# Side-chain replacements in a minibinder against LAR_0745

The starting design is a helical minibinder of 73 residues that lays its second and third helices against the UPF0346 protein LAR_0745 from Limosilactobacillus reuteri subsp. reuteri. Every structure and binding outcome here comes from prediction, not measurement.

Target sequence: MRMSFYQFLMTQRNPNSADEVQQFANNAFFDTTFPKHSEDFDEISHYLEENADYLPSMTIFDEAWQRYIDAMN

Starting design: NPIEEAVKGLSAEELEEAIKEVKEKKLRINRVARPLVKSGEGPELLYRIDILQRILSALISILKTRKAELAAQ

Predicted structure:
Amino acid sequence: MRMSFYQFLMTQRNPNSADEVQQFANNAFFDTTFPKHSEDFDEISHYLEENADYLPSMTIFDEAWQRYIDAMN
Amino acid sequence: NPIEEAVKGLSAEELEEAIKEVKEKKLRINRVARPLVKSGEGPELLYRIDILQRILSALISILKTRKAELAAQ
Repeated sequence: MRMSFYQFLMTQRNPNSADEVQQFANNAFFDTTFPKHSEDFDEISHYLEENADYLPSMTIFDEAWQRYIDAMN
Repeated sequence: NPIEEAVKGLSAEELEEAIKEVKEKKLRINRVARPLVKSGEGPELLYRIDILQRILSALISILKTRKAELAAQ
């Protein structure tokens, strides 16, 4: 079974980090509408564009996605 | 901070309209960035878009904070 992006992101949580991907993970933990089972870049990107007020820039998602892809390799 | 001073002069209705307008601009800028992220083209443009997204996010935060202050009166 492959890990979803949200499952990967939750492994990145670190309340003591200045890393923006880890801060994204910290905030996404409280986002109850996040599409938690999705593995689709475009679906998650679209969701975040419209709903993720906690995300200062989509480049943070783009970096998180690259880390996810690298981890699945 | 001149932006914070200007924002203090807005009514609740004006704040709501401003938030909507800034979110629309942020969405439009992100729609320019998405194909570039996927293709790997235009890294300089992506860098400038990132900076602009962060500025717009900061403005939204200021507007939302002021709106919350008015609601608490």

The site is largely acidic. Binder Lys23 and Lys64 form salt bridges with target Asp53, while binder Arg34, Lys38 and Arg54 pair with target Asp62, Asp42 and Glu20, respectively. Binder Asp50, Gln53 and Ser57, on helix 3, hydrogen-bond to the target stretch from Pro56 to Thr59.

## Around target Met58

The first candidate is K23R/A33Y/L56A. Binder Lys23 pairs with target Asp53, while Ala33 on helix 2 and Leu56 on helix 3 have no lasting contact. With these replacements, the binder is predicted to grip more tightly than the starting design, and all three are kept.

The new Tyr33 rests against target Met58, Thr59 and Asp62 and hydrogen-bonds to Asp62. Binder Arg23 keeps the salt bridge and adds packing, while Ala56 makes no steady contact. A ring covering unused surface plausibly helps, though its contribution is not isolated.

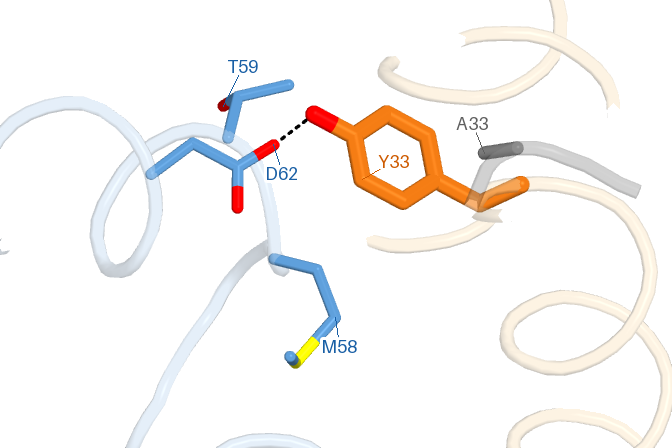
A33Y beside target Met58, Thr59 and Asp62, with the old side chain gray, the new one orange and target residues blue. The close-ups each come from a single predicted structure, whose polar contacts are dashed; only those that persist from model to model count as bonds in the text.

Q53M replaces a helix 3 glutamine that lies against target Ser57 and hydrogen-bonds to it and to the Met58 backbone. In the model it appears beneficial to binding, and it carries forward. Binder Met53 packs against both residues, and binder Lys38 picks up a salt bridge to target Asp42. Nonpolar contact may make up for the lost hydrogen bonds, since methionine costs less to strip of water.

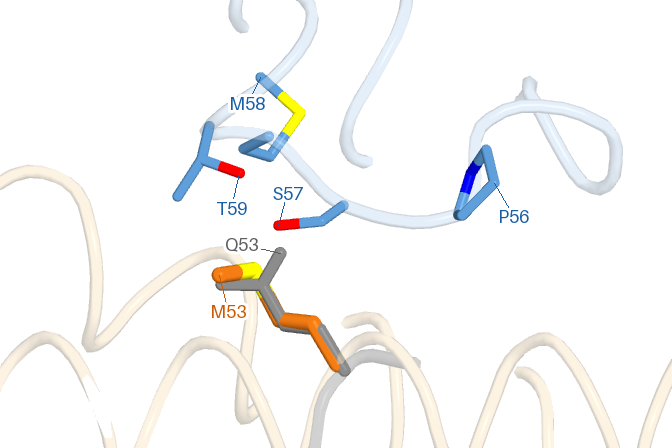
Q53M beside target Pro56, Ser57, Met58 and Thr59.

In N30S/P35V/L46I, only binder Asn30 starts with steady contacts, touching target Glu49 and Met58 and hydrogen-bonding to the Glu49 backbone. Predicted binding is slightly better, making this the best design so far. Binder Ser30 only grazes those residues, and Val35 and Ile46 stay off the interface, so the contacts do not explain the gain. Removing a proline might steady helix 2.

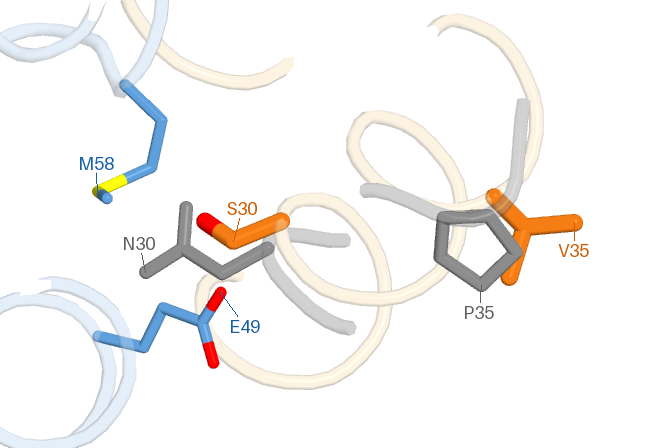
N30S and P35V, with target Glu49 and Met58.

## The acidic rim and the neighbouring loop

R34M/M53Y/R54M changes both contact helices. Binder Arg34 meets target Phe41, Ser45 and Asp62; binder Met53 covers target Ser57 and Met58; and binder Arg54 pairs with target Glu20 while lying along Pro56 and Ser57. This candidate is expected to grip far more loosely than the best design so far and is dropped. The model cannot place it reliably. Losing two positive charges that face acidic partners is a likely cause, though the bulkier tyrosine may contribute.

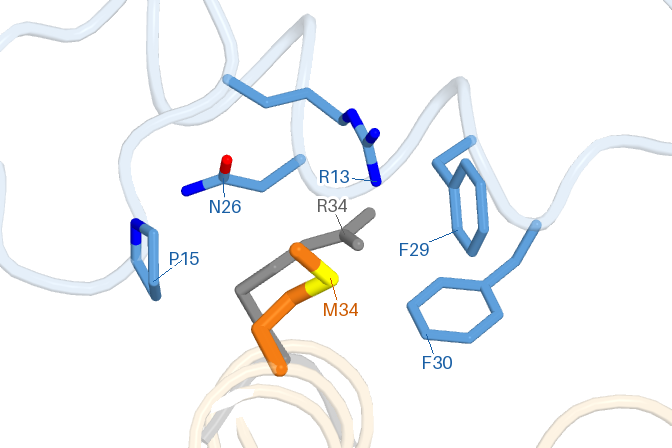
R34M, with the old binder laid onto the new pose, near target Arg13, Pro15, Asn26, Phe29 and Phe30.

L10W/R31K/L45A alters two binder leucines without steady contacts, along with Arg31, which bridges target Glu49 and Glu50. The set appears inconsequential for predicted binding and is not kept. Binder Lys31 holds only Glu49, and binder Lys26 and Lys38 lose their links to target Ala52 and Asp42. These particular contacts seem to have little individual weight.

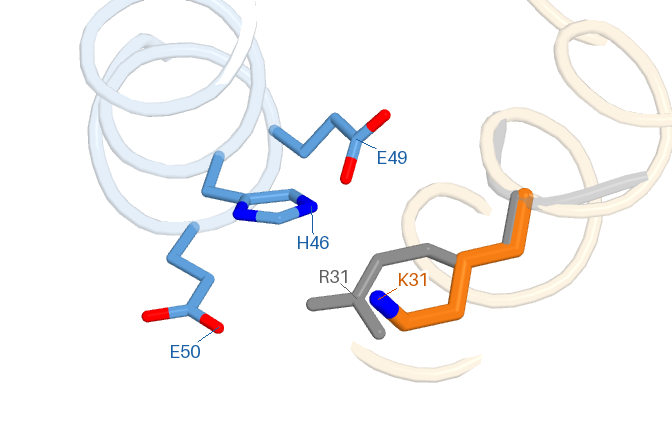
R31K beside target His46, Glu49 and Glu50.

S30T adds a methyl group to the binder serine that skims target Glu49 and Met58. Computed binding is essentially unaffected, so serine stays. The threonine packs against both residues, but binder Met53 loses target Met58, and the same Lys26 and Lys38 links disappear. The gains and losses may cancel.

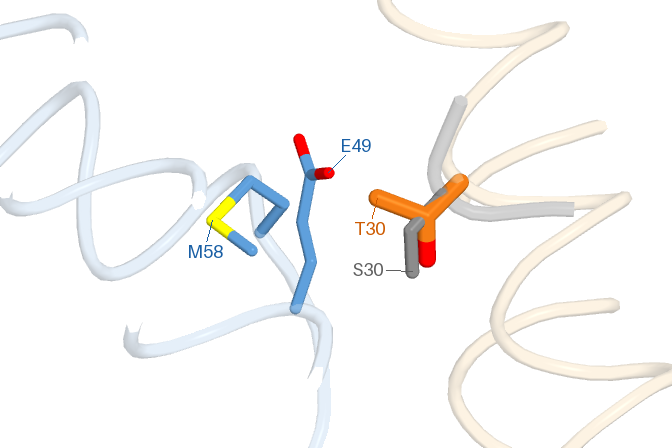
S30T beside target Glu49 and Met58.

K25R/R31K/M53Q changes binder Lys25, which has no steady partner, Arg31, which pairs with target Glu49 and Glu50, and Met53, which covers target Ser57 and Met58. The binder is predicted to grip about as tightly as the best design so far, which stands. Binder Lys31 again holds only Glu49, Arg25 stays clear, and Gln53 recovers its hydrogen bonds. Methionine's earlier advantage may therefore depend on the surrounding sequence.

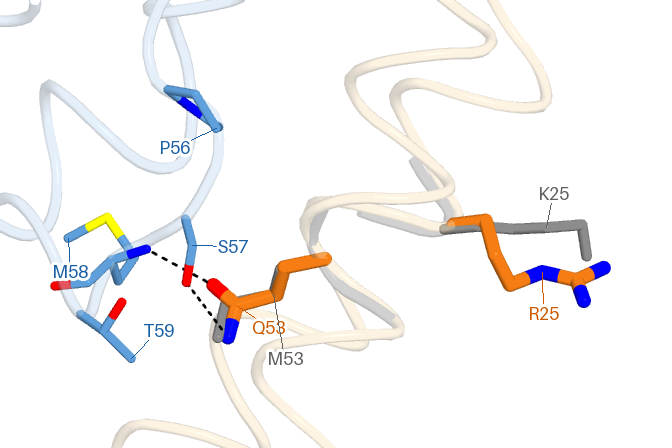
M53Q and K25R, with target Pro56, Ser57, Met58 and Thr59.

## Target Asp53 and the stretch from Pro56 to Asp62

Y33S/D50T/R54T replaces the binder ring over target Met58, Thr59 and Asp62, the aspartate bonded to target Ser57 and Thr59, and the arginine paired with target Glu20. The combination appears highly detrimental to predicted binding and is discarded. No dependable pose emerges. Short hydroxyl side chains probably cannot match the ring's coverage or the arginine's reach, but the three effects cannot be separated.

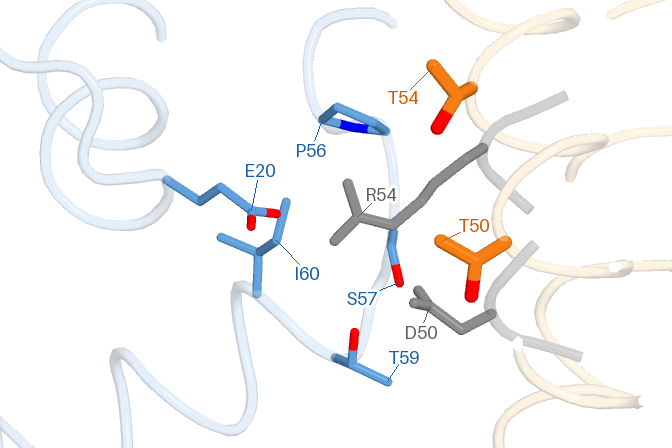
R54T and D50T beside target Glu20, Pro56, Ser57, Thr59 and Ile60.

R23H/K38N/K64H concerns binder Arg23 and Lys64, both paired with target Asp53, and binder Lys38, paired with target Asp42. Modelled binding is far worse, the placement is uncertain, and the candidate is set aside. Asparagine is neutral and histidine mostly so, which should weaken attraction to this acidic surface. Since the Lys38 bridge lapses harmlessly in other candidates, the bridges to Asp53 or the overall charge may matter more.

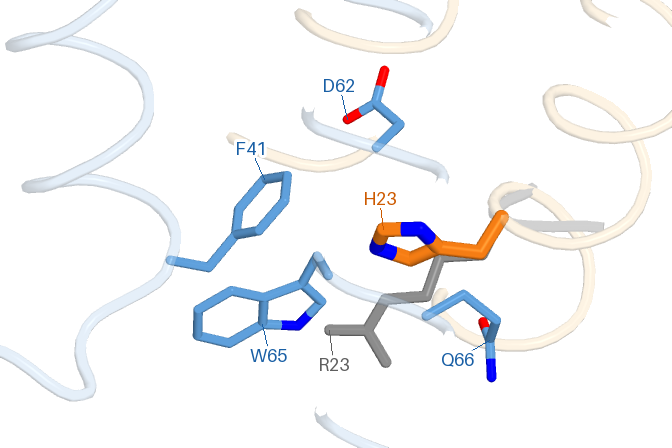
R23H, with the old binder laid onto the new pose, near target Phe41, Asp62, Trp65 and Gln66.

D50Y/M53D/S57V runs along helix 3. Binder Asp50 bonds to target Ser57 and Thr59, binder Met53 covers target Ser57 and Met58, and binder Ser57 bonds to the backbone of target Leu55 and Pro56. The predicted grip is far looser, with no trustworthy pose, and nothing is kept. Tyrosine may be too large for aspartate's place, valine has no hydroxyl, and the new aspartate puts charge where the tolerated methionine and glutamine are neutral.

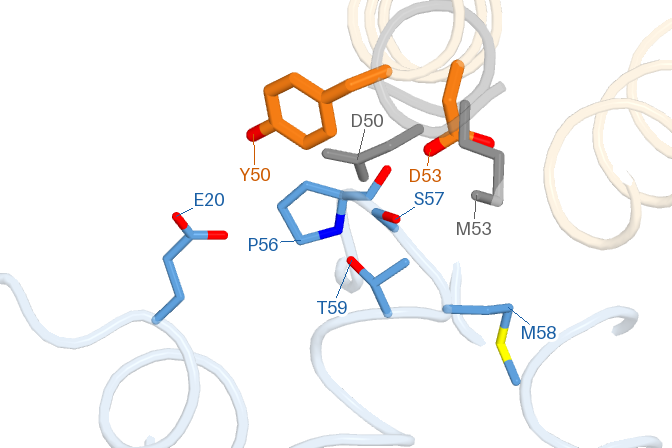
D50Y and M53D beside target Glu20 and Pro56 through Thr59.

Y33R/D50S/R54S returns to binder Tyr33, Asp50 and Arg54, which together engage target Glu20, Pro56 through Thr59, and Asp62. It appears strongly detrimental to computed binding and is dropped. The binder has no well-defined position. Arginine could in principle pair with target Asp62, but that seems insufficient to offset the lost ring and the two shortened side chains.

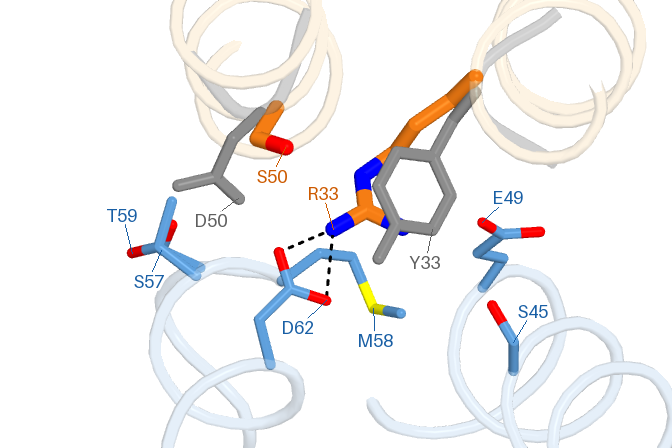
Y33R and D50S, with the old binder laid onto the new pose, near target Ser45, Glu49, Ser57, Met58, Thr59 and Asp62.

## From target Glu49 and Glu50 to the centre of the site

R31K alone replaces the binder arginine spanning target Glu49 and Glu50. Predicted binding is about the same, and arginine remains. Lysine keeps only the Glu49 bridge, while binder Lys26, Lys38 and Ser57 lose links to target Ala52, Asp42 and Leu55, respectively. As in both earlier candidates carrying this lysine, the Glu50 bridge looks dispensable.

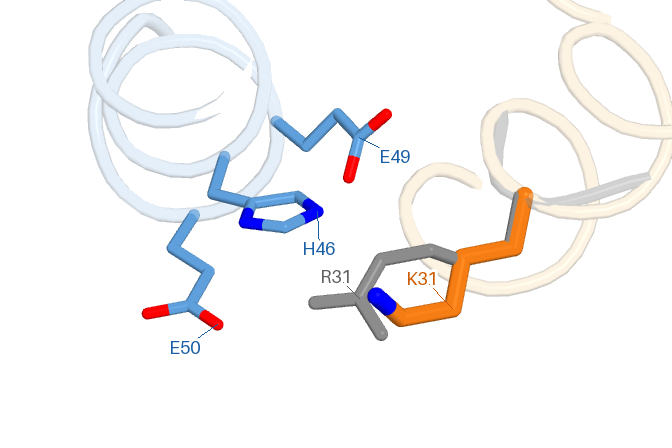
R31K with target His46, Glu49 and Glu50.

Y33R/R54K/A56V changes the binder tyrosine over target Met58, Thr59 and Asp62, the arginine reaching target Glu20, and an alanine with no steady contact. The binder is expected to hold far more loosely than the best design so far, which is retained. No reliable pose is found, even with binder Asp50 intact and position 54 still positive. Side-chain shape may matter as well as charge, though an effect of the valine cannot be excluded.

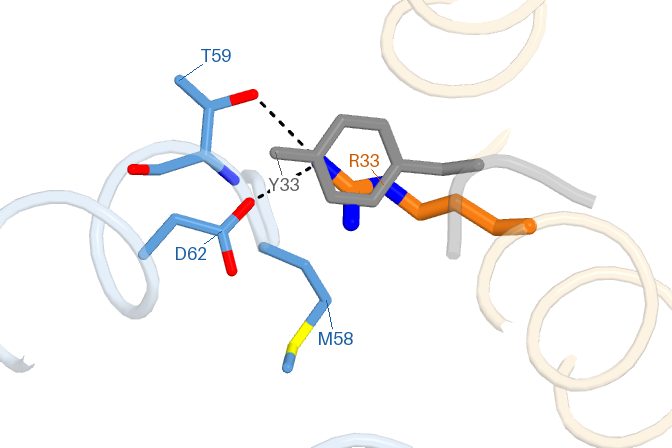
Y33R beside target Met58, Thr59 and Asp62.

D50Y/M53D/S57D replaces the three helix 3 residues that bond and pack along target Leu55 through Thr59. It appears very detrimental to modelled binding, gives no credible placement, and is not adopted. Both candidates containing D50Y/M53D fare poorly, which casts suspicion on that pair without clearing either replacement at binder position 57. An aspartate there could also be repelled by the target's backbone carbonyls.

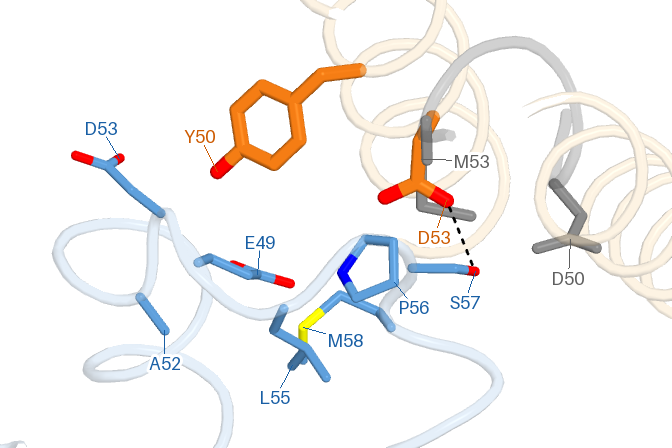
M53D and D50Y, with target Glu49, Ala52, Asp53 and Leu55 through Met58.

## The whole interface

The best design overall is the third candidate, carrying K23R/N30S/A33Y/P35V/L46I/Q53M/L56A. It is predicted to bind far better than the start, and its interface is modelled with confidence.

Final design: NPIEEAVKGLSAEELEEAIKEVREKKLRISRVYRVLVKSGEGPELIYRIDILMRIASALISILKTRKAELAAQ

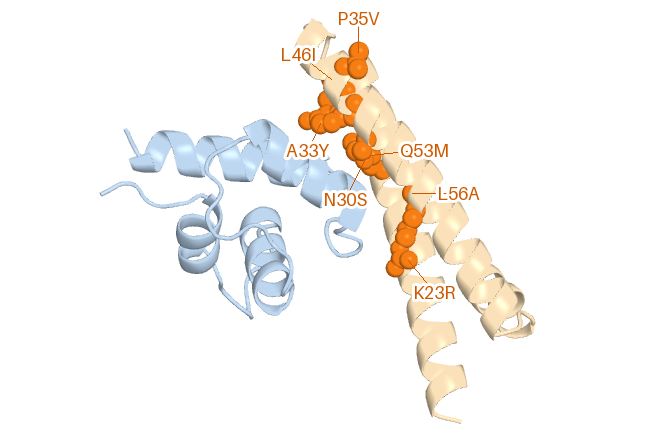
The final complex, with the target pale blue, the binder pale orange and side chains that differ from the start as orange spheres.

At the centre, the predictions favor covering target Met58 with tyrosine at binder position 33 and a neutral side chain at 53, where methionine helps in one setting and glutamine keeps pace in another. Alongside, they favor short hydrogen-bonding residues, binder Asp50 and Ser57, against target Leu55 through Thr59.

Around this centre they favor long, positive side chains: binder Arg23 and Lys64 for target Asp53, and binder Arg34, Lys38 and Arg54 for target Asp62, Asp42 and Glu20. Binder position 31 accepts arginine or lysine, and position 30 serine or threonine.

The changes to avoid, all inferred from combined replacements, are neutralizing several of those positive residues, replacing binder Tyr33 together with Arg54, and pairing bulk at binder position 50 with negative charge at 53.